Student: What is the target, and how does the starting design sit on it?

The target sequence: MASECSESVSDASLKIKKPNWTELEKKILVEEVHLREGSLFGKFKGAGGGKIAKDVAWREVAQAVNGSSGSGILRTSGEAAKQYSNLKQRAKGKLSESKRPKTGGGPKPPSPTPVELSIL

The starting minibinder: SSEEFQRAKERFIRALDKIFSEYSDMVESVSKKARALVKELRKQGRKEEAKRVRKEGIKAQYRILDLSEAIFILRFYVNQLQ

The two are predicted to dock like this:
């Protein structure tokens, strides 16, 4: 009874999942963000014009991903920004874990992937 | 022919890329001109007029960005055609 009702409803509320980003999409994403770091993360963020320049830059990043990946999946500028943020947080987390002194048991956490290292 | 189709498709994509670039230029032009006018109005002590120009300038830029997004989406689907 419980598995029929509660967990099924929970899954339905998670929305339709988009396909995962391929490694090629991630590679292009990081490269294109790197080319535009000034517009995306630079000192112009605080001005009203800085927000628009940032939005333009994210659109250009998404266009490059969509034009180069061959995935057939349209990635929006918002999805590109979110994916980049996720990749950066994973890379930082993995790097921090690799620096932690060896204490207690458990398996060693995975090292950052080449794409994750390119962010840092 | 299939070659004629591919050439037409490529011409259309190039036209869309030009339109996309023109919208990007328009956003920058509106931004620069609005900022210059705001600066002049503030220099004259016309603060409420400066606020209006700044606000409407930002709105105009976002409308242009919305059109530019539509061009980007069209380009994506045209590029998928065989």
């Amino acid at each position: 009874m419980a598995s029929e009702c509660s967990e099924s409803v929970s899954d339905a509320s998670l929305k339709i999942k988009k396909p995962n980003w391929t490694e090629l999409e991630k590679k292009i994403l990081v490269e294109e963000v790197h080319l535009r770091e000034g517009s995306l993360f630079g000192k112009f963020k605080g001005a009203g014009g800085g927000k628009i320049a940032k939005d333009v830059a994210w659109r250009e990043v998404a266009q490059a991903v969509n034009g180069s990946s061959g995935s057939g999946i349209l990635r929006t500028s918002g999805e590109a920004a979110k994916q980049y943020s996720n990749l950066k947080q994973r890379a930082k987390g993995k790097l921090s874990e690799s620096k932690r002194p060896k204490t207690g048991g458990g398996p060693k956490p995975p090292s950052p992937t080449p794409v994750e290292l390119s962010i840092l | 022919s299939s070659e004629e189709f591919q050439r037409a498709k490529e011409r259309f994509i190039r036209a869309l890329d030009k339109i996309f670039s023109e919208y990007s230029d328009m956003v920058e032009s509106v931004s620069k001109k609005a900022r210059a006018l705001v600066k002049e109005l503030r220099k004259q002590g016309r603060k409420e007029e400066a606020k209006r120009v700044r606000k409407e300038g930002i709105k105009a830029q976002y409308r242009i960005l919305d059109l530019s997004e539509a061009i980007f989406i069209l380009r994506f689907y045209v590029n998928q055609l065989q």

Tutor: The target is nuclear apoptosis-inducing factor 1 from a mollusc, possibly just one domain. All structures, and all gains, losses and ties, are computed estimates rather than measurements.

The binder lays its second helix along a target helix. Binder Q61 and Y62 rest on target I52, and Y62 hydrogen-bonds to K51 and D55. Binder L65 touches V56 and makes a backbone hydrogen bond with R59. Farther along, binder F72 lies against A62, Q63, N66 and L74, while F76 covers N66 and the target loop of G72, I73 and L74. From the first helix, F20 reaches target Q63. Each variant is compared with its parent, the best design so far.

Student: What happens with D17Y, E69Y and F72A in the binder?

Tutor: Computed binding goes down, and no reliable placement emerges. Alanine removes the ring that lay against target A62, Q63, N66 and L74, a plausible cost. But E69, which grazed target R59, changes too, as does the noncontacting D17, so the cause is not isolated.

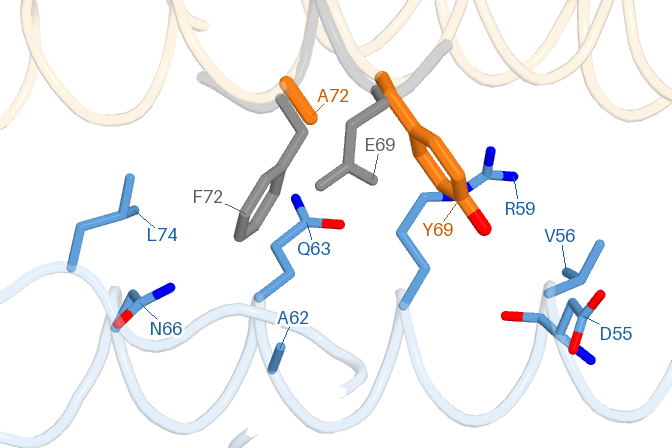
F72A and E69Y overlaid on the parent's pose near target R59, Q63 and L74, with old side chains gray, new ones orange and target residues blue. Throughout, dashed lines are the polar contacts of just the one model drawn; the text counts only contacts that most of the models share.

Student: And Y62E, E69W and F72Y?

Tutor: The calculation disfavors this variant and cannot dock it with confidence. Y62E puts an acid where tyrosine bonded to the acidic target D55, and E69W puts a bulky ring near R59. Either might hurt, but their effects are mixed with that of F72Y.

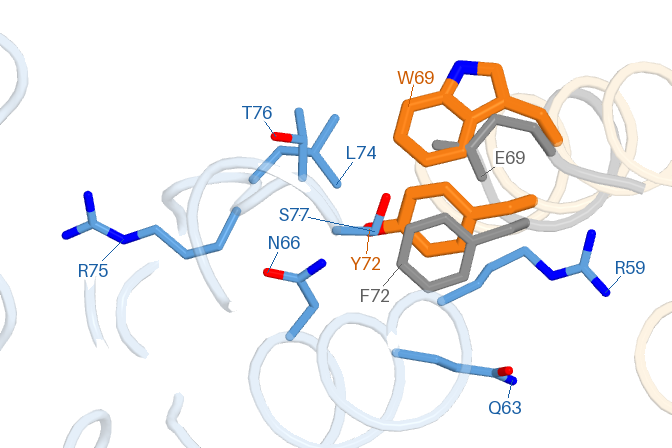
F72Y and E69W overlaid on the parent's pose near target R59, Q63 and N66.

Student: What about F72Y alone?

Tutor: It is far more likely to bind, by the model, and becomes the parent. The ring stays against target Q63 and N66, giving up A62 and L74, and gains a hydrogen bond to the Q63 backbone. A ring with a polar group seems to suit this polar patch. The previous loss therefore probably came from the accompanying changes.

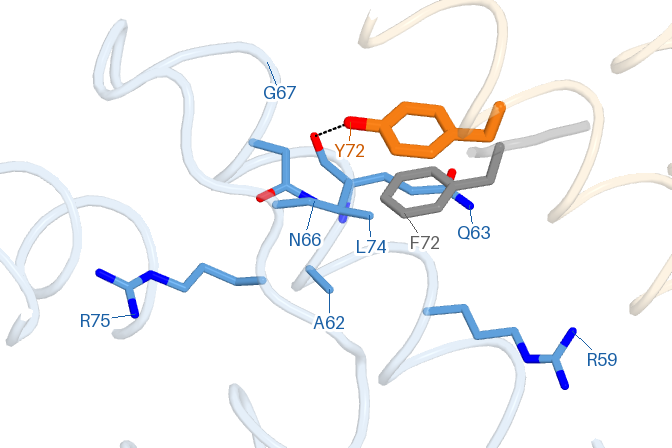
F72Y beside target Q63, N66 and L74.

Student: How does D66E fare?

Tutor: Computed binding drops sharply. Binder D66 formed a salt bridge with target R59, whereas glutamate has no lasting contact and the binder sits differently. The charge is the same, so the extra length is the likely problem.

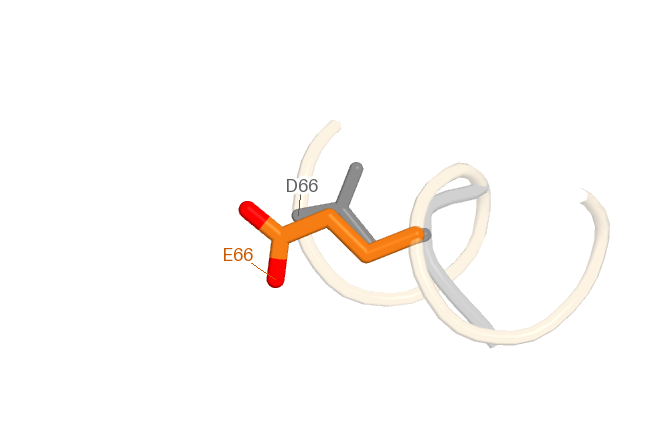
D66E, with the parent overlaid on the new pose and no target residue close enough to draw.

Student: What if D66E comes with I58P and Y77L?

Tutor: That is strongly disfavored by the calculation. The bridge to target R59 is again missing. Position 58 keeps a faint touch on target I52 but loses G48, and position 77 loses its brush with L74. Proline can disrupt a helix, though D66E could account for the loss by itself.

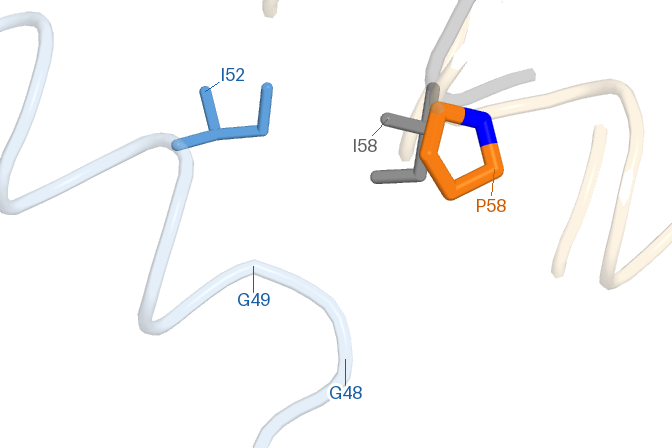
I58P near target G48, G49 and I52.

Student: What do I58V, E69L and I73V do?

Tutor: They make binding much less likely, by the model, leaving no dependable pose. In this parent E69 hydrogen-bonds to target Q63, which a leucine side chain cannot do. The valines also shorten binder I73, which rested on target L74, and I58, which skimmed G48 and I52. Any of these could contribute.

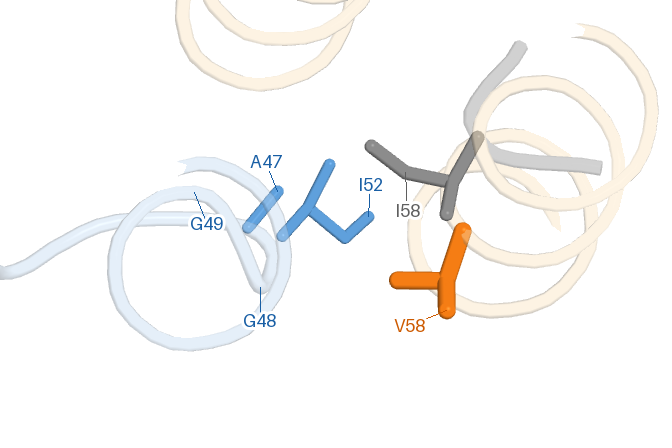
I58V near target A47, G48 and I52.

Student: How about Y62K, E69D and I71V?

Tutor: Computed binding goes up, and this becomes the parent. K62 keeps the contact with target I52 but loses tyrosine's contacts with D55. D69 trades the hydrogen bond to Q63 for packing and a salt bridge with R59, and binder L65 now leans on R59 too. Position 71 stays off the target. Closer engagement of the arginine may explain the gain, though no change is isolated.

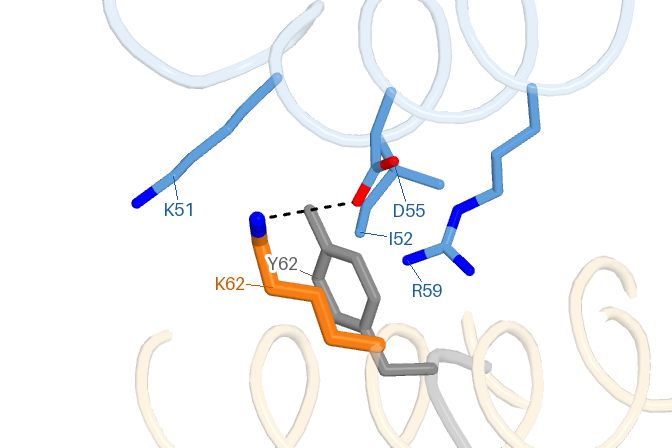
Y62K near target K51, I52, D55 and R59.

Student: What does S24K do?

Tutor: Computed binding is about level, so the parent stays. Serine had no steady contact, and lysine forms a salt bridge with target E60. Elsewhere, binder I58 gains target G48, and Y72 gains L74 and swaps packing on N66 for a hydrogen bond. However, the backbone hydrogen bonds of L65 with R59 and Y72 with Q63 disappear. The gains and losses may cancel.

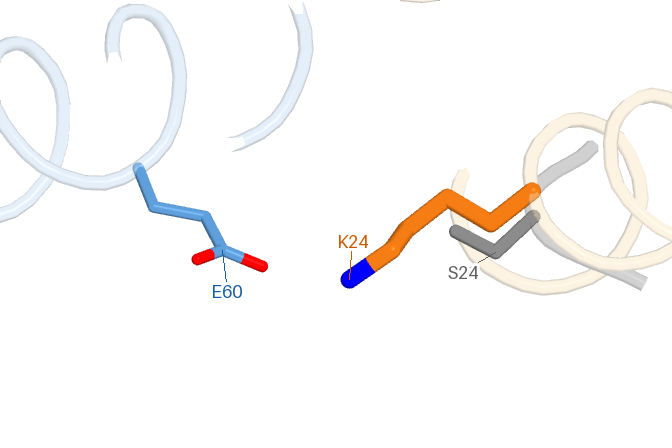
S24K beside target E60.

Student: And Y23L?

Tutor: The calculation has no real preference, and the change is not kept. Neither side chain makes a steady target contact, which fits a neutral result.

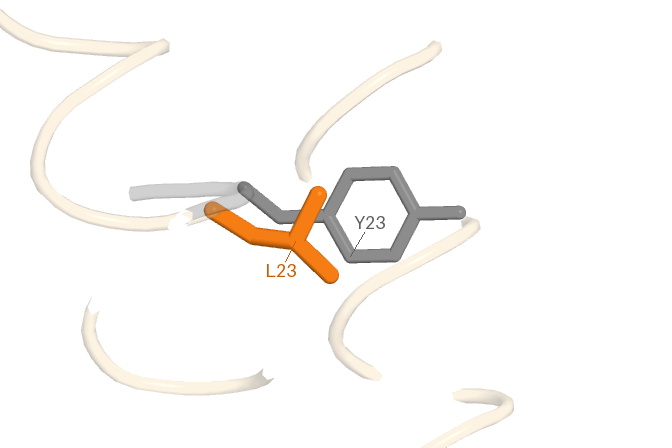
Y23L, with no target residue close enough to draw.

Student: What comes of E28K, D66N and D69E together?

Tutor: The variant is about as likely to bind, by the model, and the parent is retained. Binder N66 holds target R59 by a hydrogen bond in place of the salt bridge, E69 still bridges to R59, and position 28 remains out of contact. Asparagine is about the size of aspartate, suggesting that reach matters more than charge at 66, at least with an acid at 69.

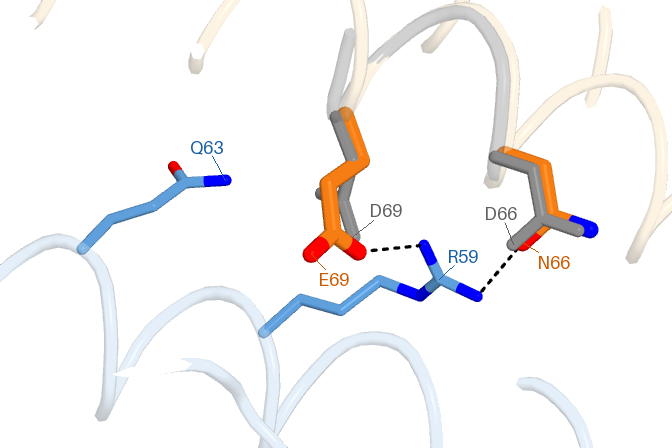
D69E and D66N near target R59 and Q63.

Student: What about K47L?

Tutor: Computed binding falls steeply, and the placement becomes uncertain. Binder K47 had no steady contact with the target, so the contacts do not explain this result.

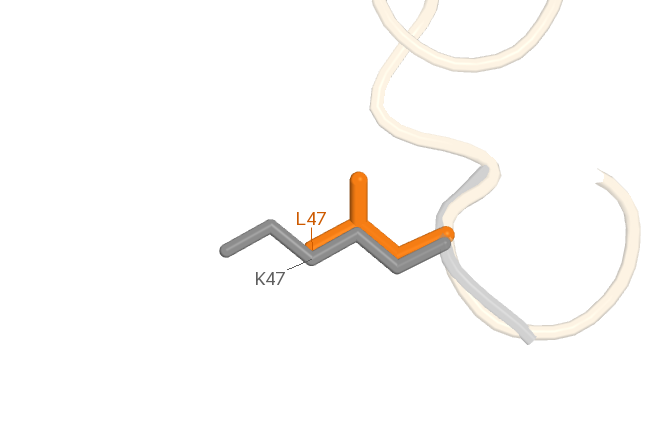
K47L overlaid on the parent's pose, with no target residue close enough to draw.

Student: How do Q61M, L65W and Y72L turn out?

Tutor: They are heavily disfavored by the calculation, with no trustworthy pose. All three alter contacts: Q61 on target I52, L65 on V56 and R59, and Y72 on Q63 and N66. Tryptophan may be too large for its site, and leucine lacks tyrosine's ring and hydroxyl, but the effects cannot be separated.

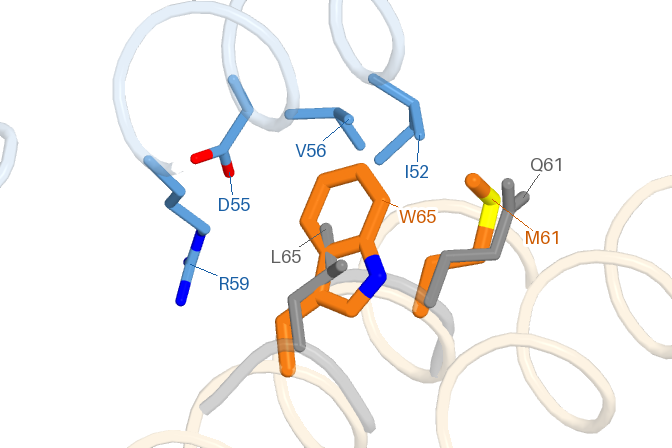
L65W and Q61M overlaid on the parent's pose near target I52, V56 and R59.

Student: And F76L by itself?

Tutor: The model makes it far less likely to bind and finds no convincing arrangement. F76 spanned target N66, G72, I73 and L74. Leucine is also hydrophobic, so this loop probably needs the broad, flat face of the ring.

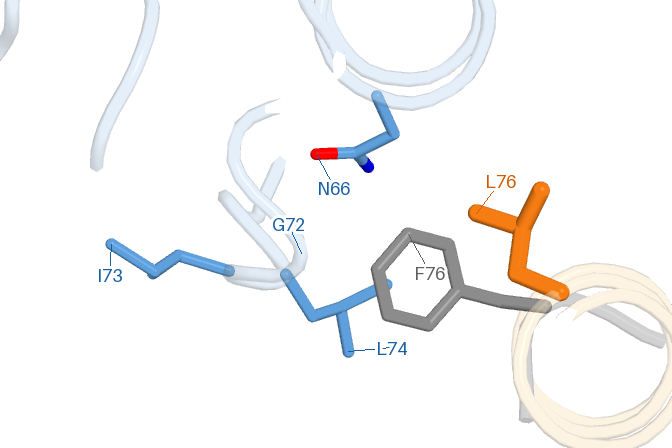
F76L overlaid on the parent's pose near target N66, G72, I73 and L74.

Student: What is the result of K62L, D66T and I73L?

Tutor: Computed binding goes down a long way, without a reliable pose. Threonine cannot keep D66's salt bridge to target R59, and the leucines reshape the side chains that met I52 and L74. The loss cannot be assigned to any one of them.

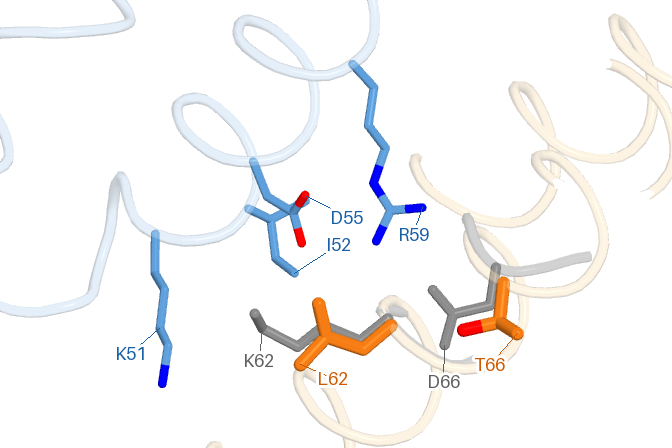
K62L and D66T overlaid on the parent's pose near target I52, D55 and R59.

Student: What about F20S, M26Q and Y72H?

Tutor: The calculation favors this variant, and it becomes the parent. S20 loses phenylalanine's contact with target Q63, and position 26 makes no contact either way. H72 still lies against Q63, without tyrosine's backbone hydrogen bond or its contact with N66. The contacts do not explain the gain, but that hydrogen bond is evidently dispensable here.

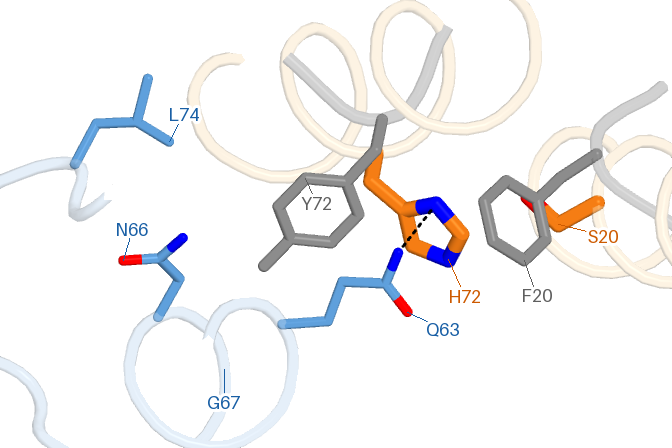
Y72H and F20S near target Q63, N66 and L74.

Student: How does D69S do?

Tutor: Computed binding is much lower, and no clear pose remains. D69 both packed against target R59 and paired with its charge. Serine is short and neutral, so losing that pairing is the likely cause.

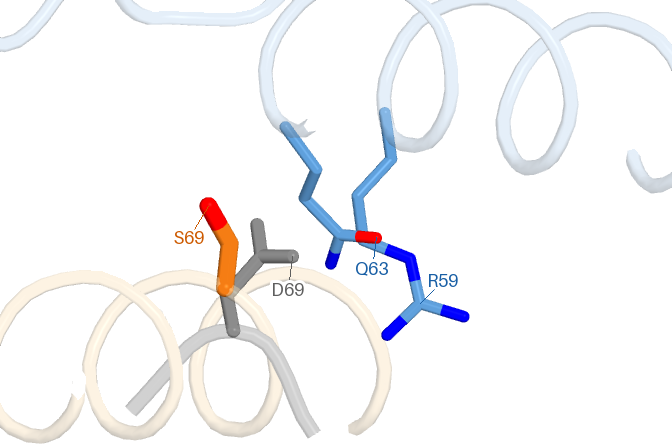
D69S near target R59 and Q63.

Student: And L65Y, H72I and F76L?

Tutor: This variant is far less likely to bind, by the model, and cannot be placed reliably. Tyrosine adds bulk where L65 met target V56 and R59, and isoleucine removes the ring from Q63. F76L, which takes the ring off the target loop, was already costly alone, so this says little about the other two.

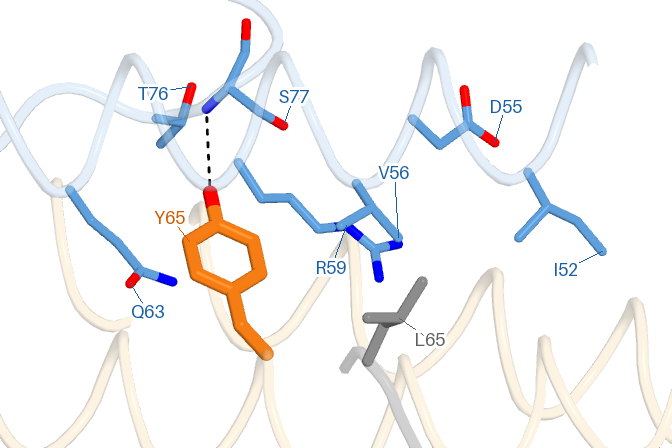
L65Y near target V56, R59 and Q63.

Student: Which design comes out best, and what does this target want?

Tutor: The best is the variant made with F20S, M26Q and Y72H, which also inherits Y62K, E69D and I71V. The calculation strongly favors it over the start and is confident of its interface.

Its sequence: SSEEFQRAKERFIRALDKISSEYSDQVESVSKKARALVKELRKQGRKEEAKRVRKEGIKAQKRILDLSDAVHILRFYVNQLQ

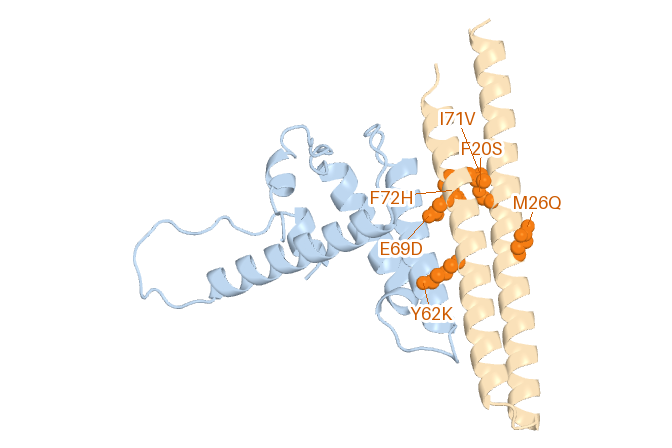
The final complex, with the target pale blue, the binder pale orange and side chains that differ from the start as orange spheres.

Tutor: The predictions favor an interface carried by the binder's second helix. At one end, R54 meets target A47, while I58, Q61 and K62 gather around I52. In the middle, L65 lies on V56 and R59, and that arginine wants two partners: a short polar side chain at 66, aspartate or perhaps asparagine, and an acid at 69. At the other end, the predictions favor a polar ring at 72, tyrosine or histidine, against Q63, with binder I73 on target L74 and phenylalanine at 76 across the loop.

The changes to avoid, each disfavored alone, are glutamate at 66, serine at 69, leucine at 76 and, for unclear reasons, leucine at 47. Large rings at 65 or 69 and nonaromatic residues at 72 are also suspect, though they appear only alongside other changes.